Biochemist: The site on cystatin A mixes exposed nonpolar side chains with polar and charged ones, spread over strands and loops. How does a small helical binder cover the greasy parts without stranding the groups that need water or a hydrogen-bond partner?

The target sequence is: MVLGNNFSGRPSSEPLHISKKFPATMMTGGLSDPKPATAEVQHLADQVKPQLESRENKTYQTFTAIIYRTQVVAGTNYFIKVQISDEYIHLKIFQALPHENQHPSLTGYQTGKTRDDPLVYF

The starting binder, of 86 residues, is: QIRYEDFDSEERKFYRQMKNVFEVALEEVGDSELVFETLKKAYEAKVRSTKSKESARKMKRAWRLLEKEIKEFVKELKKEAEEAAQ

Predicted starting complex, target first:
């Protein structure tokens, strides 16, 4: 028996939670459409790879950026879908403005993603 | 005539990796020409950064096959879209 949404409905955690967190104007404002990863985006992913590997205590043999989205915030937030095997990781990376001369920083990530999981704000 | 069956393990790995990038990006982006041109530029950058001449040659060989297949696929998509419209 499925609780929260009954048998014919959706899981209780999906539509209401996403609706509150994902109003079109609040959650998607300033977030670009998905774009194919470029060499520059791959380079950005590679720069934060050591931080991710340290936090996960893993070494990734495959680390291929697939798509990305951007959000302008006194700098740029990059959301990148990265393939590590049959599994994917979504990265959130902050790139400061050029005059601040700072390295990109890994500000968040989500493991256990599939190719079909959409790249969304987090 | 370059065939996947003639590839060694390194060539097959690179071919499959690049093919997967194309397929997954195409599903999210939808624009096959944008995805192909972006992938081609990423391939070119990867070859330039590869120090081993032997590895670079293997990448180029795998890419030649994949590039041919993608171009044929894009051409077939355009042909089918035109026929479906009329």
């Amino acid at each position: 028996m499925v609780l929260g949404n009954n048998f014919s409905g959706r899981p209780s955690s999906e539509p209401l939670h996403i609706s509150k967190k994902f109003p079109a104007t609040m959650m998607t404002g300033g977030l670009s459409d998905p774009k194919p990863a470029t060499a520059e985006v791959q380079h950005l992913a590679d720069q934060v790879k050591p931080q991710l590997e340290s936090r996960e205590n893993k070494t990734y043999q495959t680390f291929t950026a697939i798509i990305y989205r951007t959000q302008v915030v006194a700098g740029t937030n990059y959301f990148i879908k990265v393939q590590i095997s049959d599994e994917y990781i979504h990265l959130k990376i902050f790139q400061a403005l050029p005059h601040e001369n700072q390295h990109p920083s890994l500000t968040g990530y989500q493991t256990g993603k599939t190719r079909d999981d959409p790249l969304v704000y987090f | 005539q370059i065939r996947y069956e003639d590839f060694d393990s390194e060539e097959r790995k690179f071919y499959r990796q690049m093919k997967n990038v194309f397929e997954v990006a195409l599903e999210e982006v939808g624009d096959s020409e944008l995805v192909f041109e972006t992938l081609k530029k990423a391939y070119e950058a990867k070859v330039r950064s590869t120090k081993s001449k032997e590895s670079a040659r293997k990448m180029k060989r795998a890419w030649r096959l994949l590039e041919k297949e993608i171009k044929e696929f894009v051409k077939e998509l355009k042909k089918e879209a035109e026929e479906a419209a009329q």

Structural biologist: Its first helix lies against the target's strands, while its second meets the region around target P36. All structures and binding effects here are computed estimates, untested by experiment. Each variant is compared with the reference, the best design up to that point.

Biochemist: Does E28F gain or lose affinity?

Structural biologist: It is predicted to lose affinity. Binder E28, in helix 1, rests against target I67. With phenylalanine there is no reliable bound arrangement, so I can only infer that the rigid ring suits this spot less than flexible glutamate.

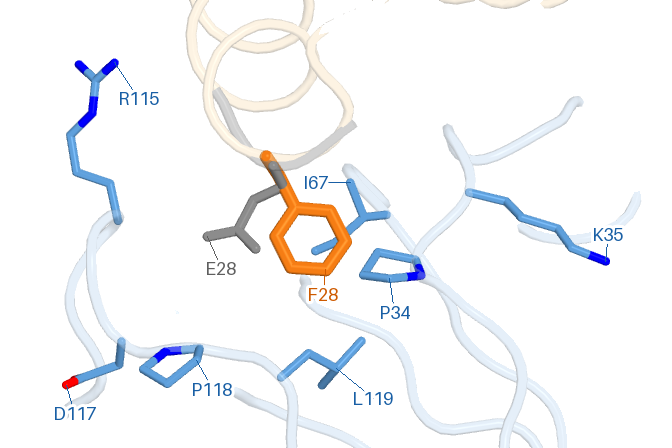
E28F, with the old side chain gray, the new one orange and target residues blue, including K35, I67 and R115. Each close-up shows one of several predicted models, with close polar atoms joined by dashes; the text follows the consensus of the predictions, so the two can differ.

Biochemist: What's the verdict on F73V?

Structural biologist: Favourable: predicted binding improves, and this becomes the reference. F73, in helix 3, has no consistent target contact, whereas valine meets target L3 as the binder repositions. Removing the ring may let the helices settle differently.

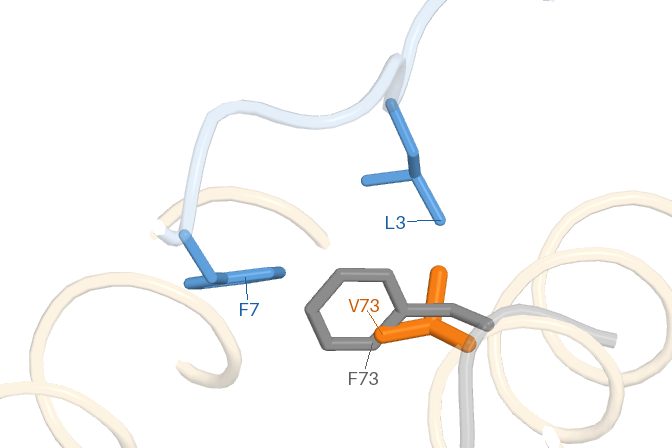
F73V with target L3 and F7.

Biochemist: What is the net effect of E72P?

Structural biologist: A net loss in modelled binding. E72, in helix 3, grazes target M1; proline has no lasting contact, and the binder shifts. So marginal a contact explains little.

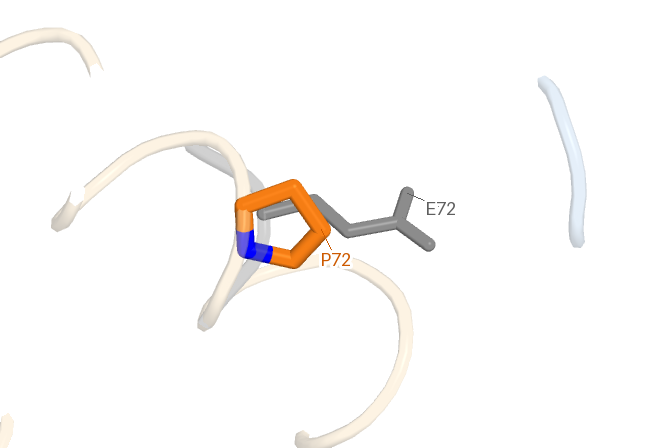
E72P, with no target residue close enough to draw.

Biochemist: How does affinity respond to K19V?

Structural biologist: It falls sharply in the prediction. K19, in helix 1, lies against target L3, and the valine variant cannot be placed with confidence. Lysine's long hydrocarbon stem may supply reach that valine lacks.

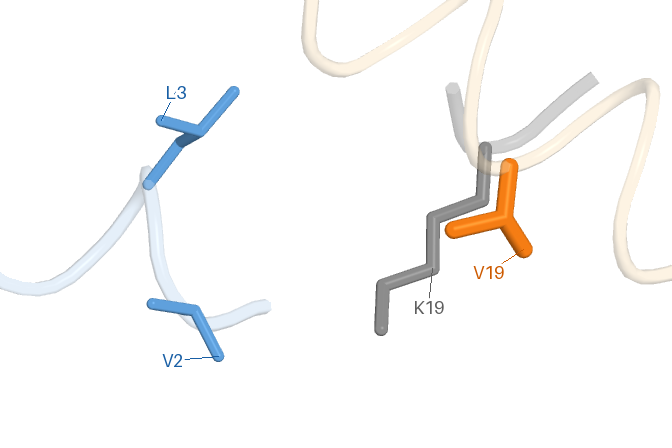
K19V with target V2 and L3.

Biochemist: And the verdict on N20H?

Structural biologist: Very unfavourable, with much weaker predicted binding. N20, in helix 1, hydrogen-bonds to target Q83 and Y88, while histidine yields no dependable complex. Its ring can also form hydrogen bonds, but probably cannot match the small amide's geometry.

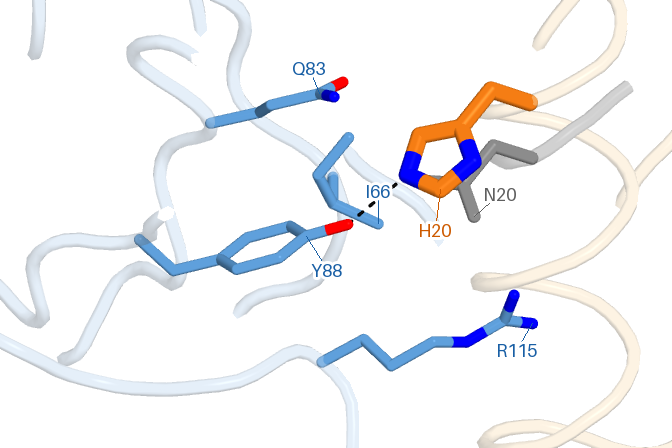
N20H with target I66, Q83, Y88 and R115.

Biochemist: What does V21A do overall?

Structural biologist: It causes a large loss in computed binding. V21, in helix 1, presses against target I66, and with alanine the binder's placement is uncertain. Removing two methyl groups plausibly leaves that nonpolar surface poorly covered.

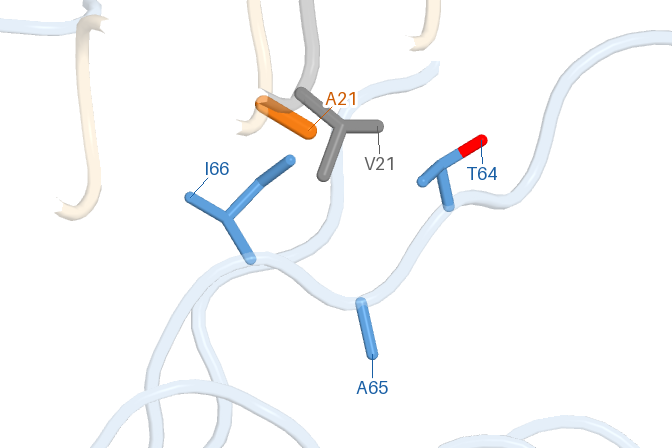
V21A with target T64, A65 and I66.

Biochemist: Does K13N+V24D raise or lower affinity?

Structural biologist: It lowers predicted affinity greatly, leaving no convincing complex. Both sit in helix 1, where K13 has no stable target partner and V24 contacts target I66 and R115. Burying a carboxylate against isoleucine should be costly, although the pair doesn't isolate either substitution.

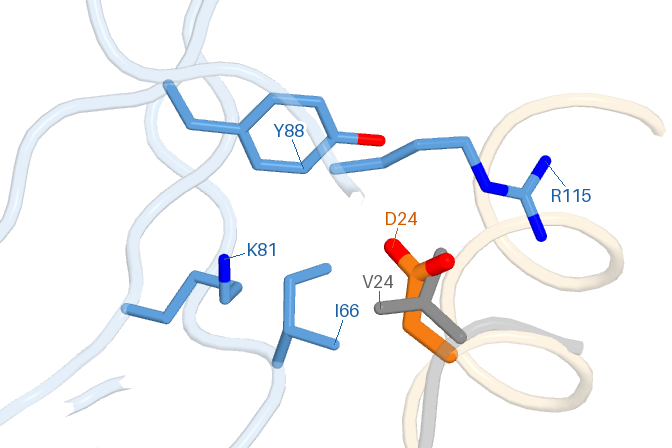
V24D with target I66, K81, Y88 and R115.

Biochemist: How do you judge V24I?

Structural biologist: Favourably: modelled binding improves, so it joins F73V in the reference. Isoleucine keeps the contacts with target I66 and R115 and adds Y88 as the binder adjusts. Its extra carbon seems to fill space beside the aromatic ring.

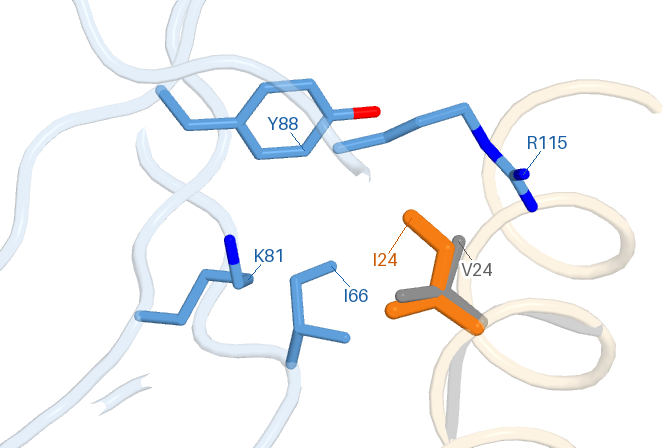
V24I with target I66, K81, Y88 and R115.

Biochemist: What is the net result of E23I?

Structural biologist: A large predicted loss of binding. E23, in helix 1, leans on target F7, and isoleucine leaves the binding mode unresolved. A nonpolar residue might seem a natural partner for phenylalanine, so that contact doesn't explain the result.

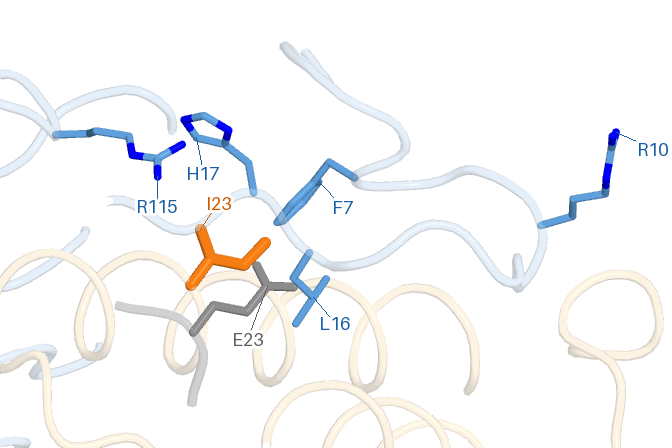
E23I with target residues including F7, R10 and L16.

Biochemist: Is affinity gained or lost with T38S?

Structural biologist: Lost, according to the prediction. Binder T38, in helix 2, touches target P36 and the target's own T38; serine retains only P36, presumably for want of a methyl group. The binder also moves, separating its F22 and E23 from target F7.

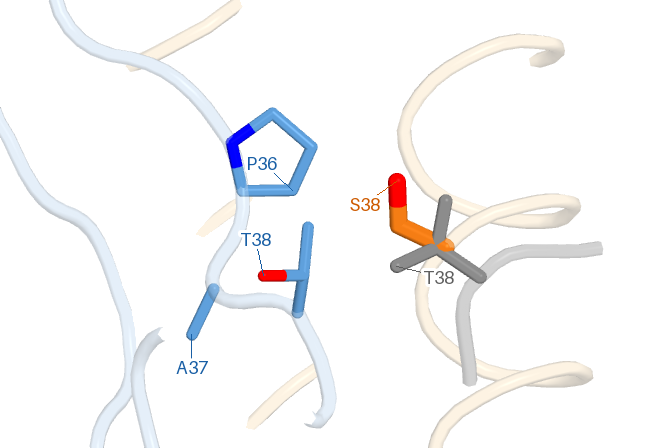
Binder T38S with target P36, A37 and T38.

Biochemist: What's the verdict on E80L?

Structural biologist: Strongly unfavourable, with far weaker computed binding. Neither residue at this helix 3 position contacts the target consistently, yet the binder shifts and its F22 and E23 leave target F7. The local contacts don't reveal why.

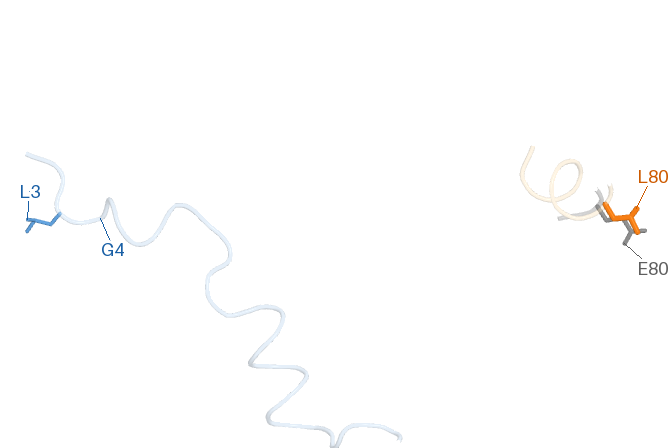
E80L with target L3 and G4.

Biochemist: Where does V21P leave binding?

Structural biologist: At a large predicted loss. Proline still meets target I66, as valine does, but the binder sits differently. Proline lacks the backbone NH that a helix uses for hydrogen bonding, so it may distort the main binding helix.

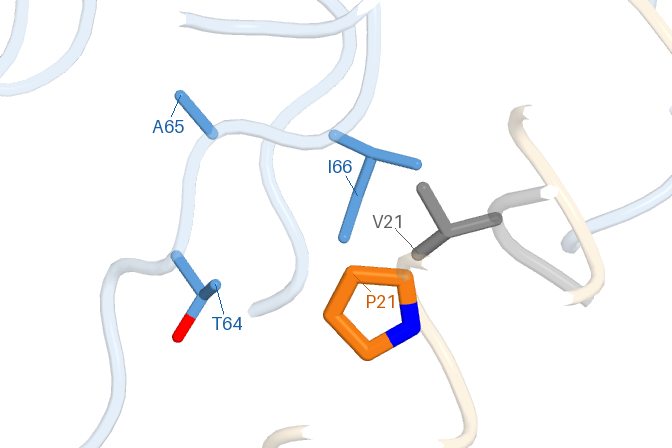
V21P with target T64, A65 and I66.

Biochemist: Does Q17V gain or lose affinity?

Structural biologist: It gains a great deal of predicted affinity and is carried forward. Q17, in helix 1, hydrogen-bonds to target T64. Valine instead nestles against target T62 and T64, and in the adjusted complex binder K13 hydrogen-bonds to T62. Threonines offer methyl groups as well as hydroxyls, which may suit a compact nonpolar partner. The gain comes despite binder F22 and E23 losing target F7.

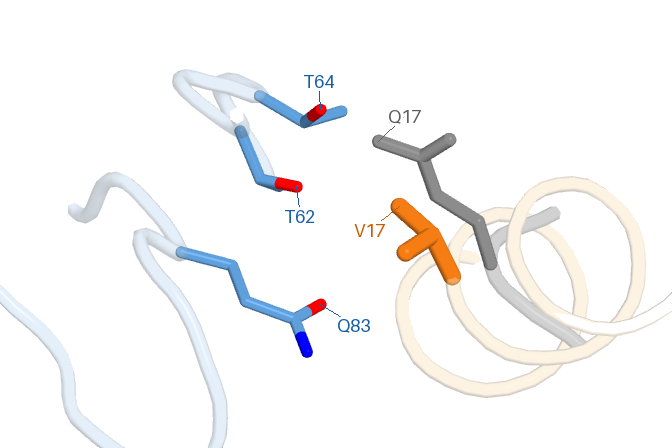
Q17V with target T62, T64 and Q83.

Biochemist: How does L34S fare?

Structural biologist: Very poorly, with much weaker expected binding. L34, in helix 2, covers target P36, which serine only brushes, and binder V17 loses target T62. A small polar group is probably a poor cover for proline's hydrocarbon ring.

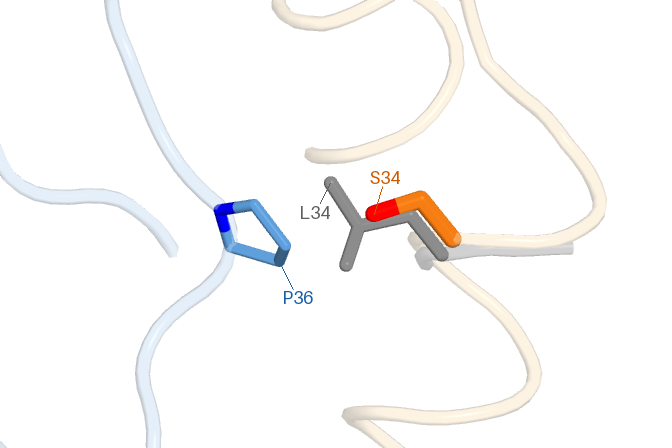
L34S with target P36.

Biochemist: What is the net effect of V17M?

Structural biologist: A large loss in modelled binding. Methionine keeps target T64 but loses T62, as does binder K13. The longer chain may push the binder out of register, and a new contact between binder V29 and target P34 doesn't compensate.

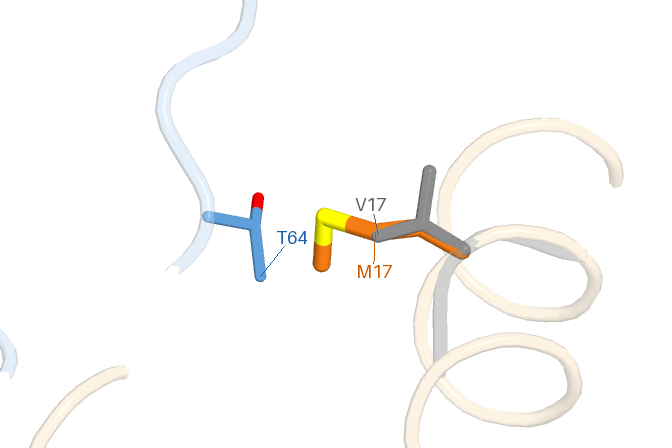
V17M with target T64.

Biochemist: Which way does V17T move affinity?

Structural biologist: Downward in the prediction, though less than methionine. Threonine also holds target T64 and gives up T62. It is nearly valine's shape, with a hydroxyl replacing a methyl, which suggests that nonpolar character matters here alongside size.

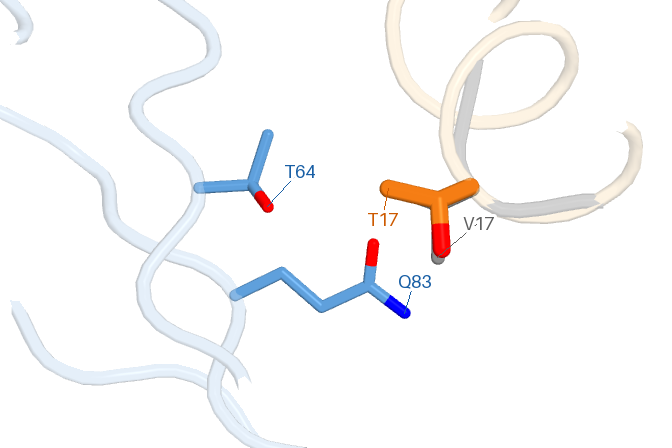
V17T with target T64 and Q83.

Biochemist: What's the verdict on I24L?

Structural biologist: Highly unfavourable for predicted binding. Leucine still touches target I66, Y88 and R115, but the hydrogen bonds from binder K13 to target T62 and binder N20 to target Y88 disappear. Moving the side chain's branch point apparently disturbs polar contacts along the helix.

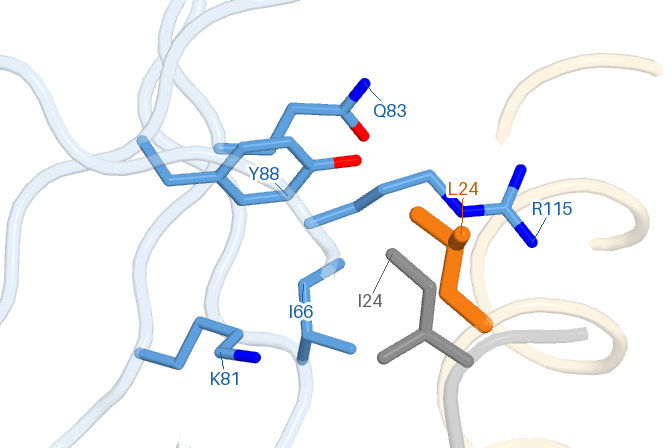
I24L with target I66, K81, Q83, Y88 and R115.

Biochemist: What does K41G+E72P do on balance?

Structural biologist: It gives a net gain in computed binding, and both enter the reference. K41, in helix 2, has no persistent target contact, and glycine only skims target A39. Binder position 72 has no regular partner before or after. These contacts don't explain the gain. E72P alone is unfavourable in an earlier reference, but without K41G alone, neither can take the credit.

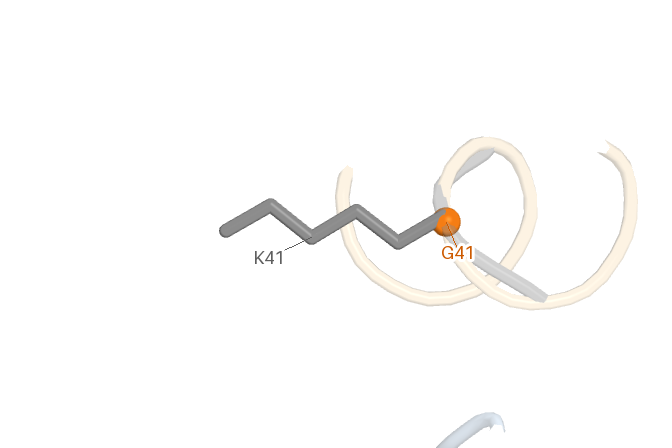
K41G, with no target residue close enough to draw.

Biochemist: Does I24V gain or lose affinity in this reference?

Structural biologist: It is predicted to lose affinity. Valine keeps target I66 and R115 but no longer reaches Y88, and the binder shifts, parting its V17 from target T62. That agrees with V24I: isoleucine's extra carbon appears useful in both backgrounds.

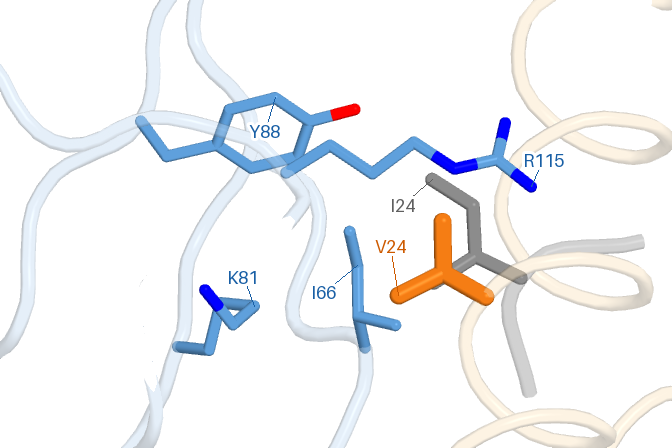
I24V with target I66, K81, Y88 and R115.

Biochemist: Which design ranks highest overall?

Structural biologist: The one carrying Q17V+V24I+K41G+E72P+F73V, whose predicted binding is far better than that of the start.

Its sequence is: QIRYEDFDSEERKFYRVMKNVFEIALEEVGDSELVFETLKGAYEAKVRSTKSKESARKMKRAWRLLEKEIKPVVKELKKEAEEAAQ

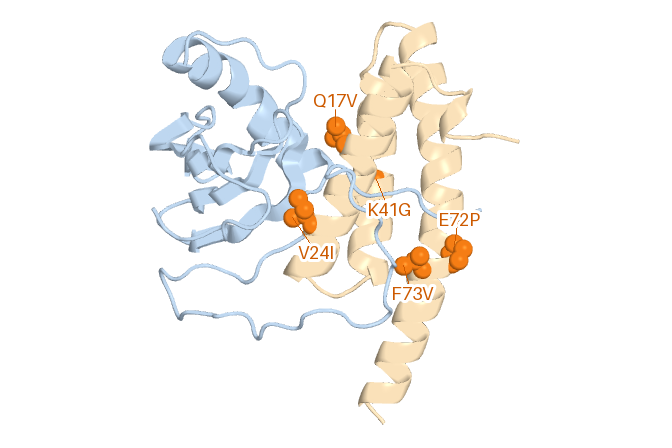
The whole final complex, with the target pale blue, the binder pale orange and side chains that differ from the start as orange spheres.

Biochemist: So what does this target want from a binder?

Structural biologist: The predictions favour a closely fitted nonpolar stripe on helix 1: valine at 17 against target T62 and T64, valine at 21 against I66, and isoleucine at 24 against I66, Y88 and R115.

Polar residues border that stripe. In the final model, binder N20 hydrogen-bonds to target Q83 and Y88, binder K13 to target T62, and binder K19 to the backbone of target N5. Binder E27 forms a salt bridge with target R115, though it also lies near the like charge of target D116, and no variant probes it. Binder E28 rests on target I67. Binder V29, L34 and T38 gather around target P36, where leucine at 34 and threonine at 38 are both preferred to serine.

The predictions disfavour shrinking those packing residues at 34 and 38, placing alanine or proline at 21, using long or polar side chains at 17, and exchanging the amide at 20 for histidine. They also argue against adding hydrophobicity indiscriminately, given the results at binder positions 19, 23, 28 and 80. What they favour is nonpolar shape that fits while preserving the neighbouring hydrogen bonds, to the point that even leucine cannot stand in for isoleucine at 24.